The target was a nucleotidyltransferase from a Chloroflexota bacterium.

Target sequence: MTELLSPARPIRVQLDPDGVPTQLESAAGWQPVTRVLNRWRIDCDWWRRPVSREYWRLLIDDELAIECYCNRANAEWFVERVYD

Starting antibody Fv, numbered sequentially along each chain: VH: QVQLQQSGPRLVRPSQTLSLTCAISGDSISTSSSLWSWIRQSPSRGLEWLGRTFYSGKWTNEYAVSVKSRITVNPDTSRNQFTLQLNSVTPEDTALYYCARGNKQIPYGAFDYWGQGTLVTVSS VL: QSALTQPASVSGSPGQSITISCTGTSSDIGYFDYVTWYQQHPDKAPKVLLYYVSYRASGVSSRFSGSKSGNTASLTISGLQAEDQADYHCSSLASGNTWVFGGGTKLTVL

Predicted structure:
């Protein structure tokens, strides 16, 4: 089962030196990213209101898959989709 | 739907061990997203989270600093239940004790199901 | 002493708005974004109102809203109704992966 979060929810993230997420906040504290399943970028500026996001599909603690993004303009992170 | 049913003695003498059981129906104690906690409530301290157990490739426990030296929370997968043991109790441990389910799925962070509560009195 | 500070009581008349504060430190309420508000009626277990600072639990009225600034979270109840008379508790995930609670606030609807 998957859940799309609308609106996407802000989330605190820890990164390695290369900018790859390594831990995300959860109700159990910091949880490790155990695999990066996918990574892609969305850039949109058709009407001069640019949206630039880097999307990540992550496996958390070998159990939970999520999709999150980093808003590249301000480096803020959001969770958009949670997989069961 | 998930239900949590508590059992255990309601009177405990000082210096003894308080033991409570929480039986789970409508969910499995081994569900990887579920966090199984004990929380107590008293007039002087309000609500107080004591600790939890949960499964994430192995059983993990976390305990509140205030009770960490005296507390154990144990899962029992065969009976689909978990227990609280609080050693060396004093009258200050008198409280209404709840078991509760939390969810580690990001970004949830609430205790969404609670047991019925067990009022435990610690008195000689 | 609870780890988070709430006012002991607040009151309001039907139709008014009230706000309940919940204050801690940078090592508890200021550390993670996991702040939860509970409503508790007499002789009942607490019920989730808001989680993750501001998101309403399923079935919770939009009259309930939440926010956090620095080390203080706030619960606002607009359009106060008689059934809102209850105890309200805040909780926060702290560093060290532990939950801490406020002392609770009794809301009286006048």
């Amino acid at each position: 089962m998957t859940e799309l979060l609308s609106p996407a929810r802000p989330i605190r993230v820890q990164l390695d030196p290369d900018g790859v997420p390594t831990q995300l906040e959860s109700a159990a504290g910091w949880q490790p990213v155990t695999r990066v399943l996918n990574r892609w970028r969305i850039d949109c500026d058709w009407w001069r209101r640019p949206v630039s996001r880097e999307y990540w599909r992550l496996l958390i603690d070998d159990e939970l898959a999520i999709e999150c993004y980093c808003n590249r303009a301000n480096a803020e992170w959001f969770v958009e989709r949670v997989y069961d | 739907q998930v239900q949590l049913q508590q059992s255990g003695p309601r009177l405990v003498r000082p210096s003894q061990t308080l033991s409570l059981t929480c039986a789970i129906s409508g969910d499995s104690i081994s569900t990887s997203s579920s966090l199984w906690s004990w929380i107590r409530q008293s007039p002087s301290r309000g609500l107080e989270w004591l600790g939890r157990t949960f499964y994430s490739g192995k059983w993990t426990n976390e305990y509140a600093v205030s009770v960490k030296s005296r507390i154990t929370v144990n899962p029992d997968t065969s009976r689909n239940q978990f227990t609280l043991q609080l050693n060396s109790v004093t009258p200050e441990d008198t409280a209404l004790y709840y078991c509760a389910r939390g969810n580690k799925q990001i970004p949830y962070g609430a205790f969404d199901y609670w047991g019925q509560g067990t009022l435990v009195t610690v008195s000689s | 002493q609870s780890a988070l500070t709430q006012p002991a009581s607040v009151s309001g008349s039907p139709g008014q708005s009230i706000t309940i504060s919940c204050t801690g430190t940078s090592s508890d309420i200021g550390y993670f974004d996991y702040v939860t508000w509970y409503q508790q009626h007499p002789d009942k277990a607490p019920k989730v109102l808001l989680y993750y600072v501001s998101y309403r639990a399923s079935g919770v009225s939009s009259r309930f809203s939440g926010s956090k600034s620095g080390n203080t979270a706030s619960l606002t109840i607009s359009g106060l109704q008689a059934e809102d008379q209850a105890d309200y508790h805040c909780s926060s995930l702290a560093s060290g992966n532990t939950w801490v609670f406020g002392g609770g606030t009794k809301l009286t609807v006048l």

All structures and binding effects here are computed predictions that only experiments could confirm.

The first design carried heavy-chain K104G in CDR-H3. The lysine had rested against target A28 and formed salt bridges with target D61 and E63. The mutation was predicted to be strongly deleterious, and no reliable binding pose emerged. Glycine probably cost both the charge pairing with this acidic patch and some loop rigidity. The starting Fv remained the running best.

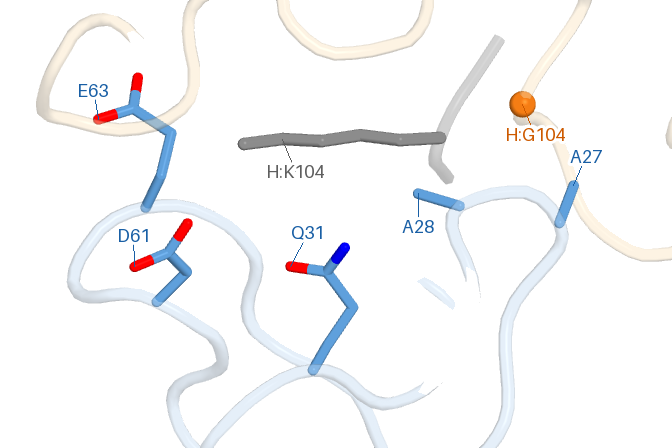
Heavy-chain K104G near target A28, D61 and E63, with the old side chain in gray, the new residue in orange and the target in blue. Only one of the repeated predictions is pictured each time, with dashes for its possible hydrogen bonds; the text follows the consensus of the predictions, so the two can differ.

Next door, heavy-chain Q105I replaced a glutamine that lay against target L64. This design was superior by the score and became the running best. The isoleucine met target V79, while heavy-chain R52 reached target A28 and heavy-chain K104 gained a backbone-to-backbone hydrogen bond with target A27 but lost its salt bridge to E63. Heavy-chain I106 traded target I11 and L24 for L5. A branched hydrocarbon plausibly suited the nonpolar strand surface better than an amide, though the surrounding changes may have contributed.

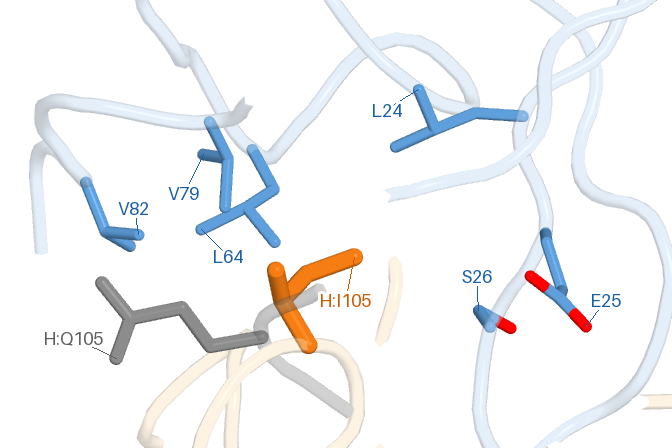
Heavy-chain Q105I with target L64, V79 and V82, the earlier binder overlaid on the new pose.

With Q105I in place, heavy-chain S56Y changed a CDR-H2 serine that hydrogen-bonded to both the backbone and side chain of target D61. By the score, the result was far inferior. The complex could not be modelled with confidence, perhaps because an aromatic ring was too bulky so close to the target loop.

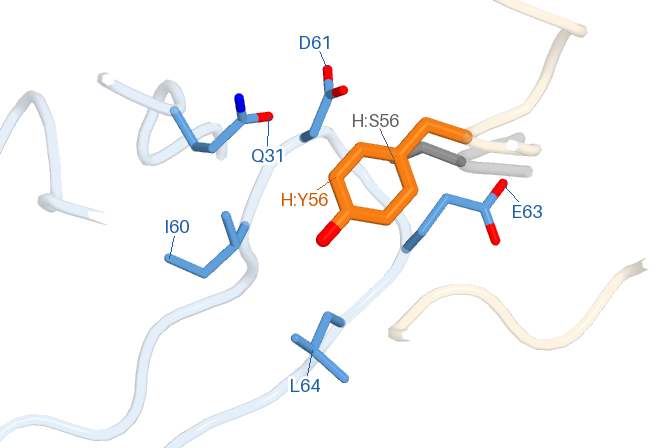
Heavy-chain S56Y beside target I60, D61 and E63.

Light-chain F32Y added a hydroxyl to a CDR-L1 ring that contacted target E25, G29 and W30. It was predicted to be strongly deleterious. The tyrosine kept only the E25 contact, and heavy-chain R52 lost touch with target A28. The polar tip may have kept the ring from settling against target G29 and W30.

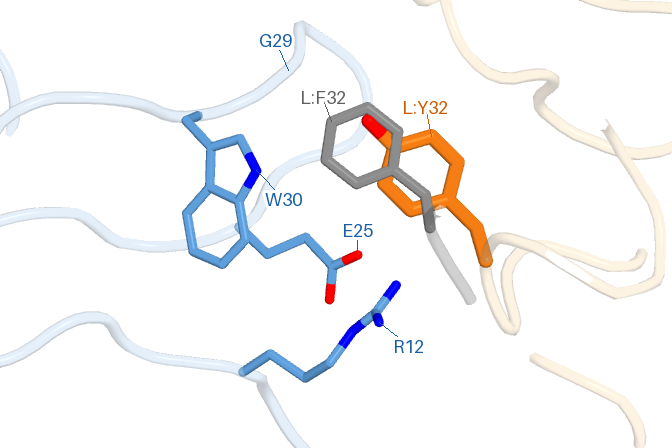
Light-chain F32Y with target E25, G29 and W30.

Heavy-chain I105D/light-chain W99V altered both chains. The isoleucine had touched target V79, and the CDR-L3 tryptophan had lain against target A27 and hydrogen-bonded to its backbone. The pair scored as far inferior to the running best and gave no dependable pose. A charge on a nonpolar surface and the loss of the indole were both plausible causes, which this design could not separate.

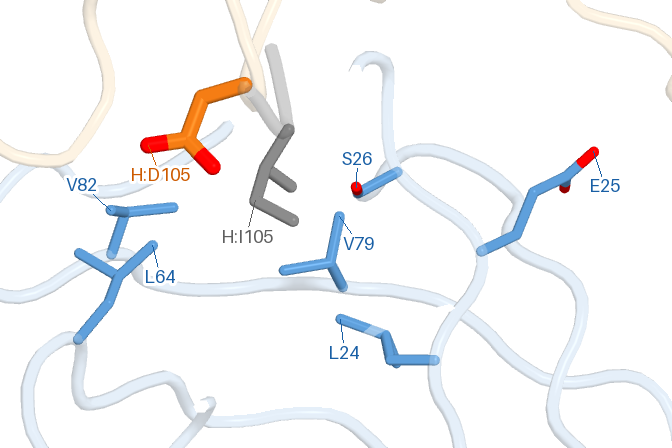
Heavy-chain I105D overlaid on the earlier pose, near target L64, V79 and V82.

In CDR-L2, light-chain Y52F removed the hydroxyl from a tyrosine that sat against target P10 and hydrogen-bonded to target E25. The predicted effect was severely deleterious, with no convincing placement of the Fv. Since the ring was retained, the hydroxyl appeared to matter, possibly through its bond to E25.

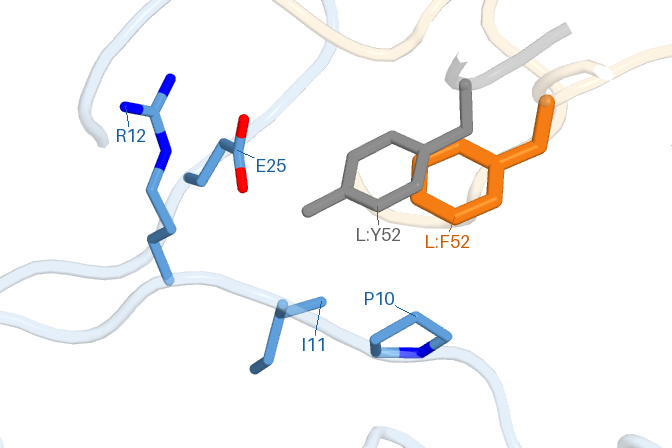
Light-chain Y52F next to target P10 and E25.

Heavy-chain S56K put a lysine in place of the serine bonded to target D61. This design was far inferior by the score. The lysine did form a salt bridge with D61, and contacts appeared elsewhere, but heavy-chain F54 left target A28 and light-chain Y51 lost its hydrogen bond to target R9. Together with S56Y, this suggested that a small hydrogen-bonding residue fitted here better than a large one, even one of complementary charge.

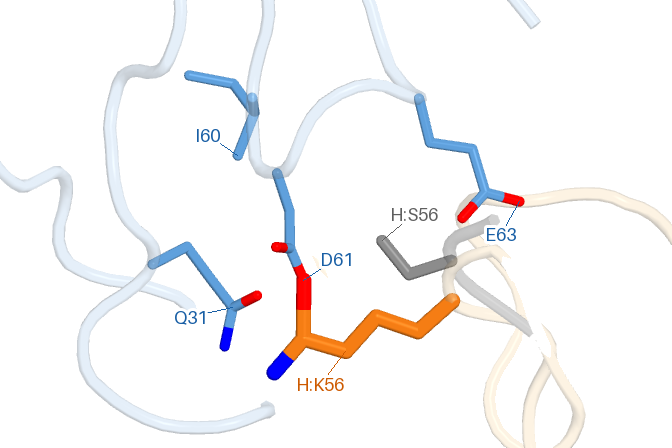
Heavy-chain S56K with target Q31, D61 and E63.

Heavy-chain Y55F took the hydroxyl off a CDR-H2 tyrosine that only grazed target E63. The mutation was predicted to be beneficial and joined Q105I in the running best. The phenylalanine made no persistent contact with the target, so the contacts did not explain the gain.

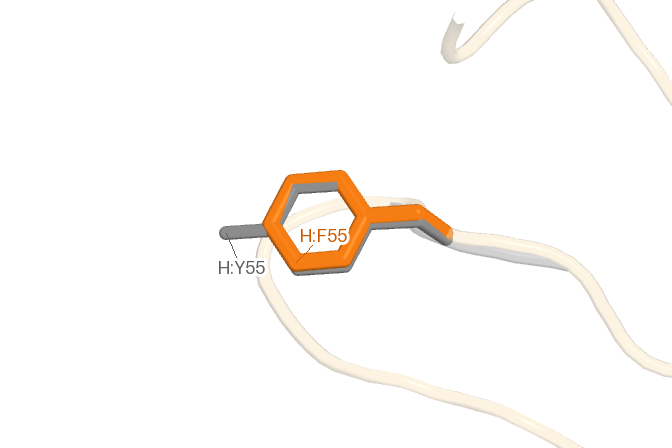
Heavy-chain Y55F, with the earlier binder overlaid on the new pose.

Heavy-chain P107T replaced a CDR-H3 proline that had no stable target contact in the running best. It was predicted to be neutral and was not kept. Threonine also found no lasting partner. Elsewhere, gains such as heavy-chain F55 meeting target E63 may have offset losses such as the hydrogen bond from heavy-chain S32 to that same glutamate.

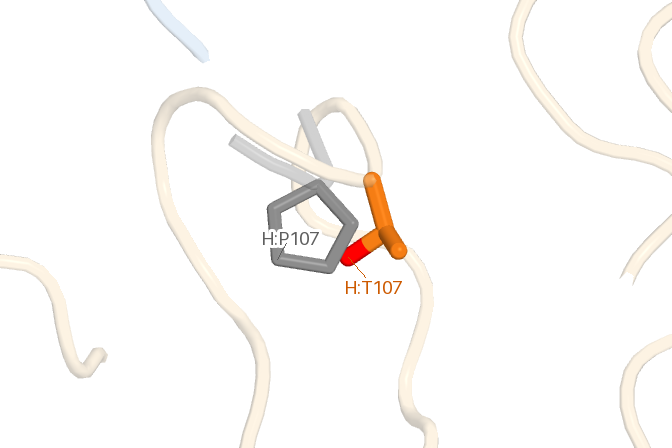
Heavy-chain P107T, with no target residue near enough to show.

Heavy-chain G57K/I106L changed a CDR-H2 glycine that brushed target D61 and a CDR-H3 isoleucine that contacted target L5 and R9. The design was superior by the score, and both mutations entered the running best. The lysine lay against target D61 and formed a salt bridge with D62, while the leucine kept target L5 and R9 and added V79 and V82. Heavy-chain S32 lost its hydrogen bond to target E63, and heavy-chain K104 its packing against target A28. The new charge pair, the broader hydrophobic contact or both could have accounted for the gain.

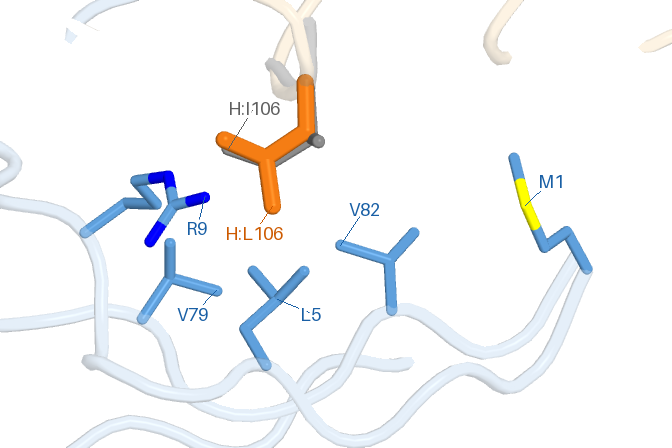
Heavy-chain I106L among target L5, R9, V79 and V82.

Light-chain Y52M exchanged the CDR-L2 tyrosine, by then contacting only target P10, for methionine. The prediction was strongly deleterious, and no trustworthy pose was found. With Y52F, it implied that hydrophobicity alone could not stand in for tyrosine, although the hydrogen bond to target E25 was absent from the running best and could not be the whole explanation.

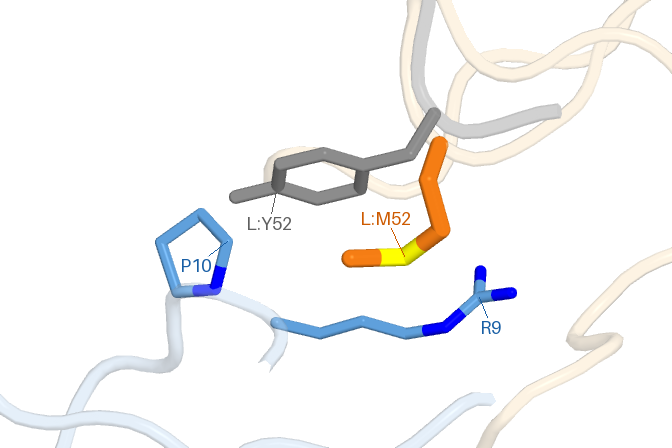
Light-chain Y52M beside target R9 and P10.

Further along that loop, light-chain Y55F altered a tyrosine resting on target R9 and P10. It came out about level by the score, leaving the running best unchanged. Phenylalanine held both contacts and added target P7, so the ring probably did the work here.

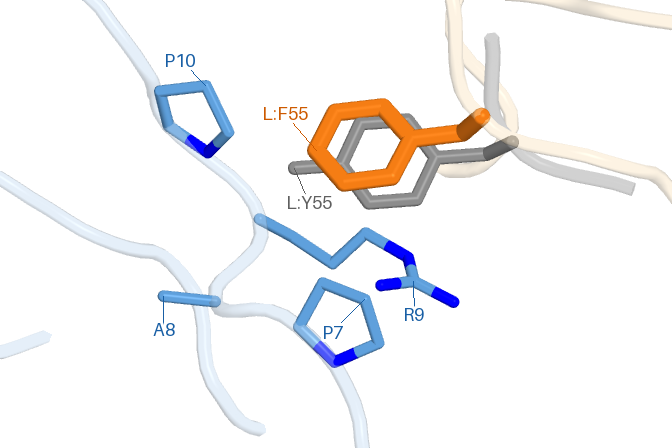
Light-chain Y55F along target P7, A8, R9 and P10.

Heavy-chain I105G removed a side chain that by this stage only skimmed target E25, S26, L64 and V82. It was predicted to be highly deleterious. Glycine made no stable contact and the pose shifted: light-chain Y31 gained hydrogen bonds to target R12 and W30, while heavy-chain S32 and S33 lost contacts with target E63, L64 and D84. The isoleucine may have supported the shape of CDR-H3 more than its light contacts suggested.

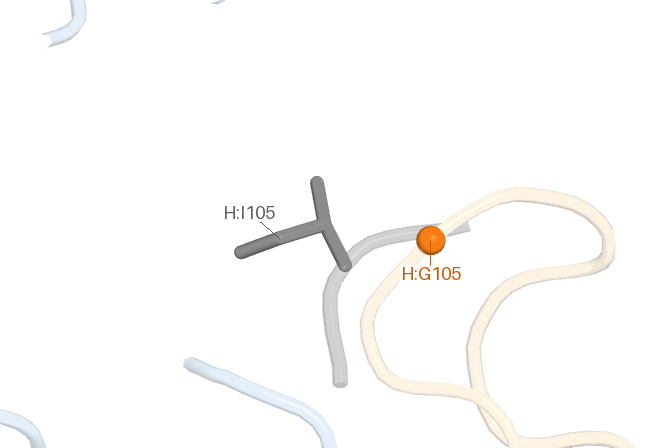
Heavy-chain I105G, with the earlier binder superimposed on the new pose.

Light-chain W99L replaced the CDR-L3 tryptophan, now in only marginal contact with target A27. The score placed it as far inferior. Leucine had no lasting target contact, and heavy-chain L106 lost target V79, although CDR-L1 gained contacts. The large indole might have braced the neighbouring loops, which would also fit the earlier design containing W99V.

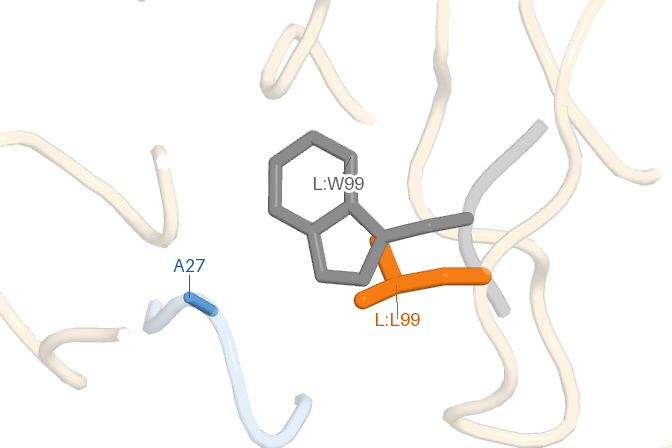
Light-chain W99L near target A27.

Heavy-chain K104G/A110P combined two CDR-H3 mutations. The lysine's backbone had hydrogen-bonded to that of target A27, and the alanine had no regular target contact. Together they were predicted to be strongly deleterious, yielding no reliable complex. Glycine and proline could both have disturbed the loop, but K104G alone had fared badly in the starting Fv, so the effect of A110P stayed unknown.

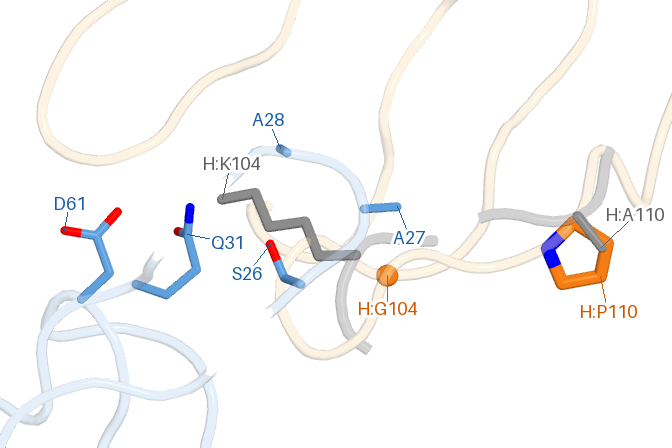
Heavy-chain K104G/A110P overlaid on the earlier pose, near target S26, A27 and A28.

Heavy-chain K104Y/light-chain L93V changed two neighbours of target A27: the backbone-bonded lysine and a CDR-L3 leucine packed against it. This design was far inferior by the score and could not be placed confidently. A bulky tyrosine, a shorter valine or both may have spoiled the fit around that target loop.

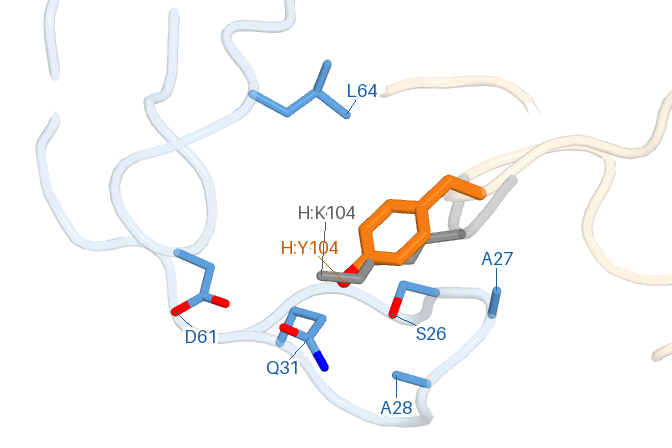
Heavy-chain K104Y with target A27, A28, Q31 and D61.

The best design overall carried heavy-chain Y55F/G57K/Q105I/I106L and an unchanged light chain. It was far superior to the start by the score, with a moderately confident predicted interface.

Its sequence: VH: QVQLQQSGPRLVRPSQTLSLTCAISGDSISTSSSLWSWIRQSPSRGLEWLGRTFFSKKWTNEYAVSVKSRITVNPDTSRNQFTLQLNSVTPEDTALYYCARGNKILPYGAFDYWGQGTLVTVSS VL: QSALTQPASVSGSPGQSITISCTGTSSDIGYFDYVTWYQQHPDKAPKVLLYYVSYRASGVSSRFSGSKSGNTASLTISGLQAEDQADYHCSSLASGNTWVFGGGTKLTVL

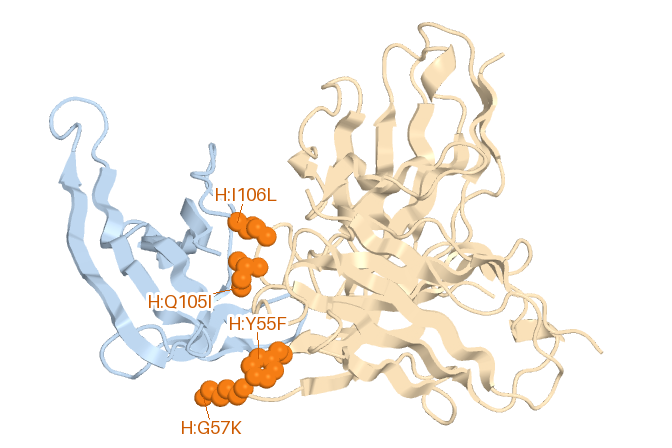
The whole final complex, with the target in pale blue, the binder in pale orange and the side chains of heavy-chain Y55F/G57K/Q105I/I106L as orange spheres.

For this target, the predictions favored aliphatic residues at heavy-chain 105 and 106, the latter covering target L5, V79 and V82. At the acidic target loop of D61 and D62, they favored a small serine at heavy-chain 56 and lysine at 57, though that lysine was only tested together with I106L. Phenylalanine was preferred to tyrosine at heavy-chain 55 for no evident reason. Around target A27, they supported keeping heavy-chain K104, light-chain W99 and, less certainly, light-chain L93.

Light-chain aromatics covered target R9, P10 and E25, with phenylalanine preferred at light-chain 32, tyrosine at 52 and either accepted at 55. The predictions argued against glycine at heavy-chain 104 or 105, large residues at heavy-chain 56, a smaller side chain at light-chain 99, and assuming that tyrosine and phenylalanine are interchangeable.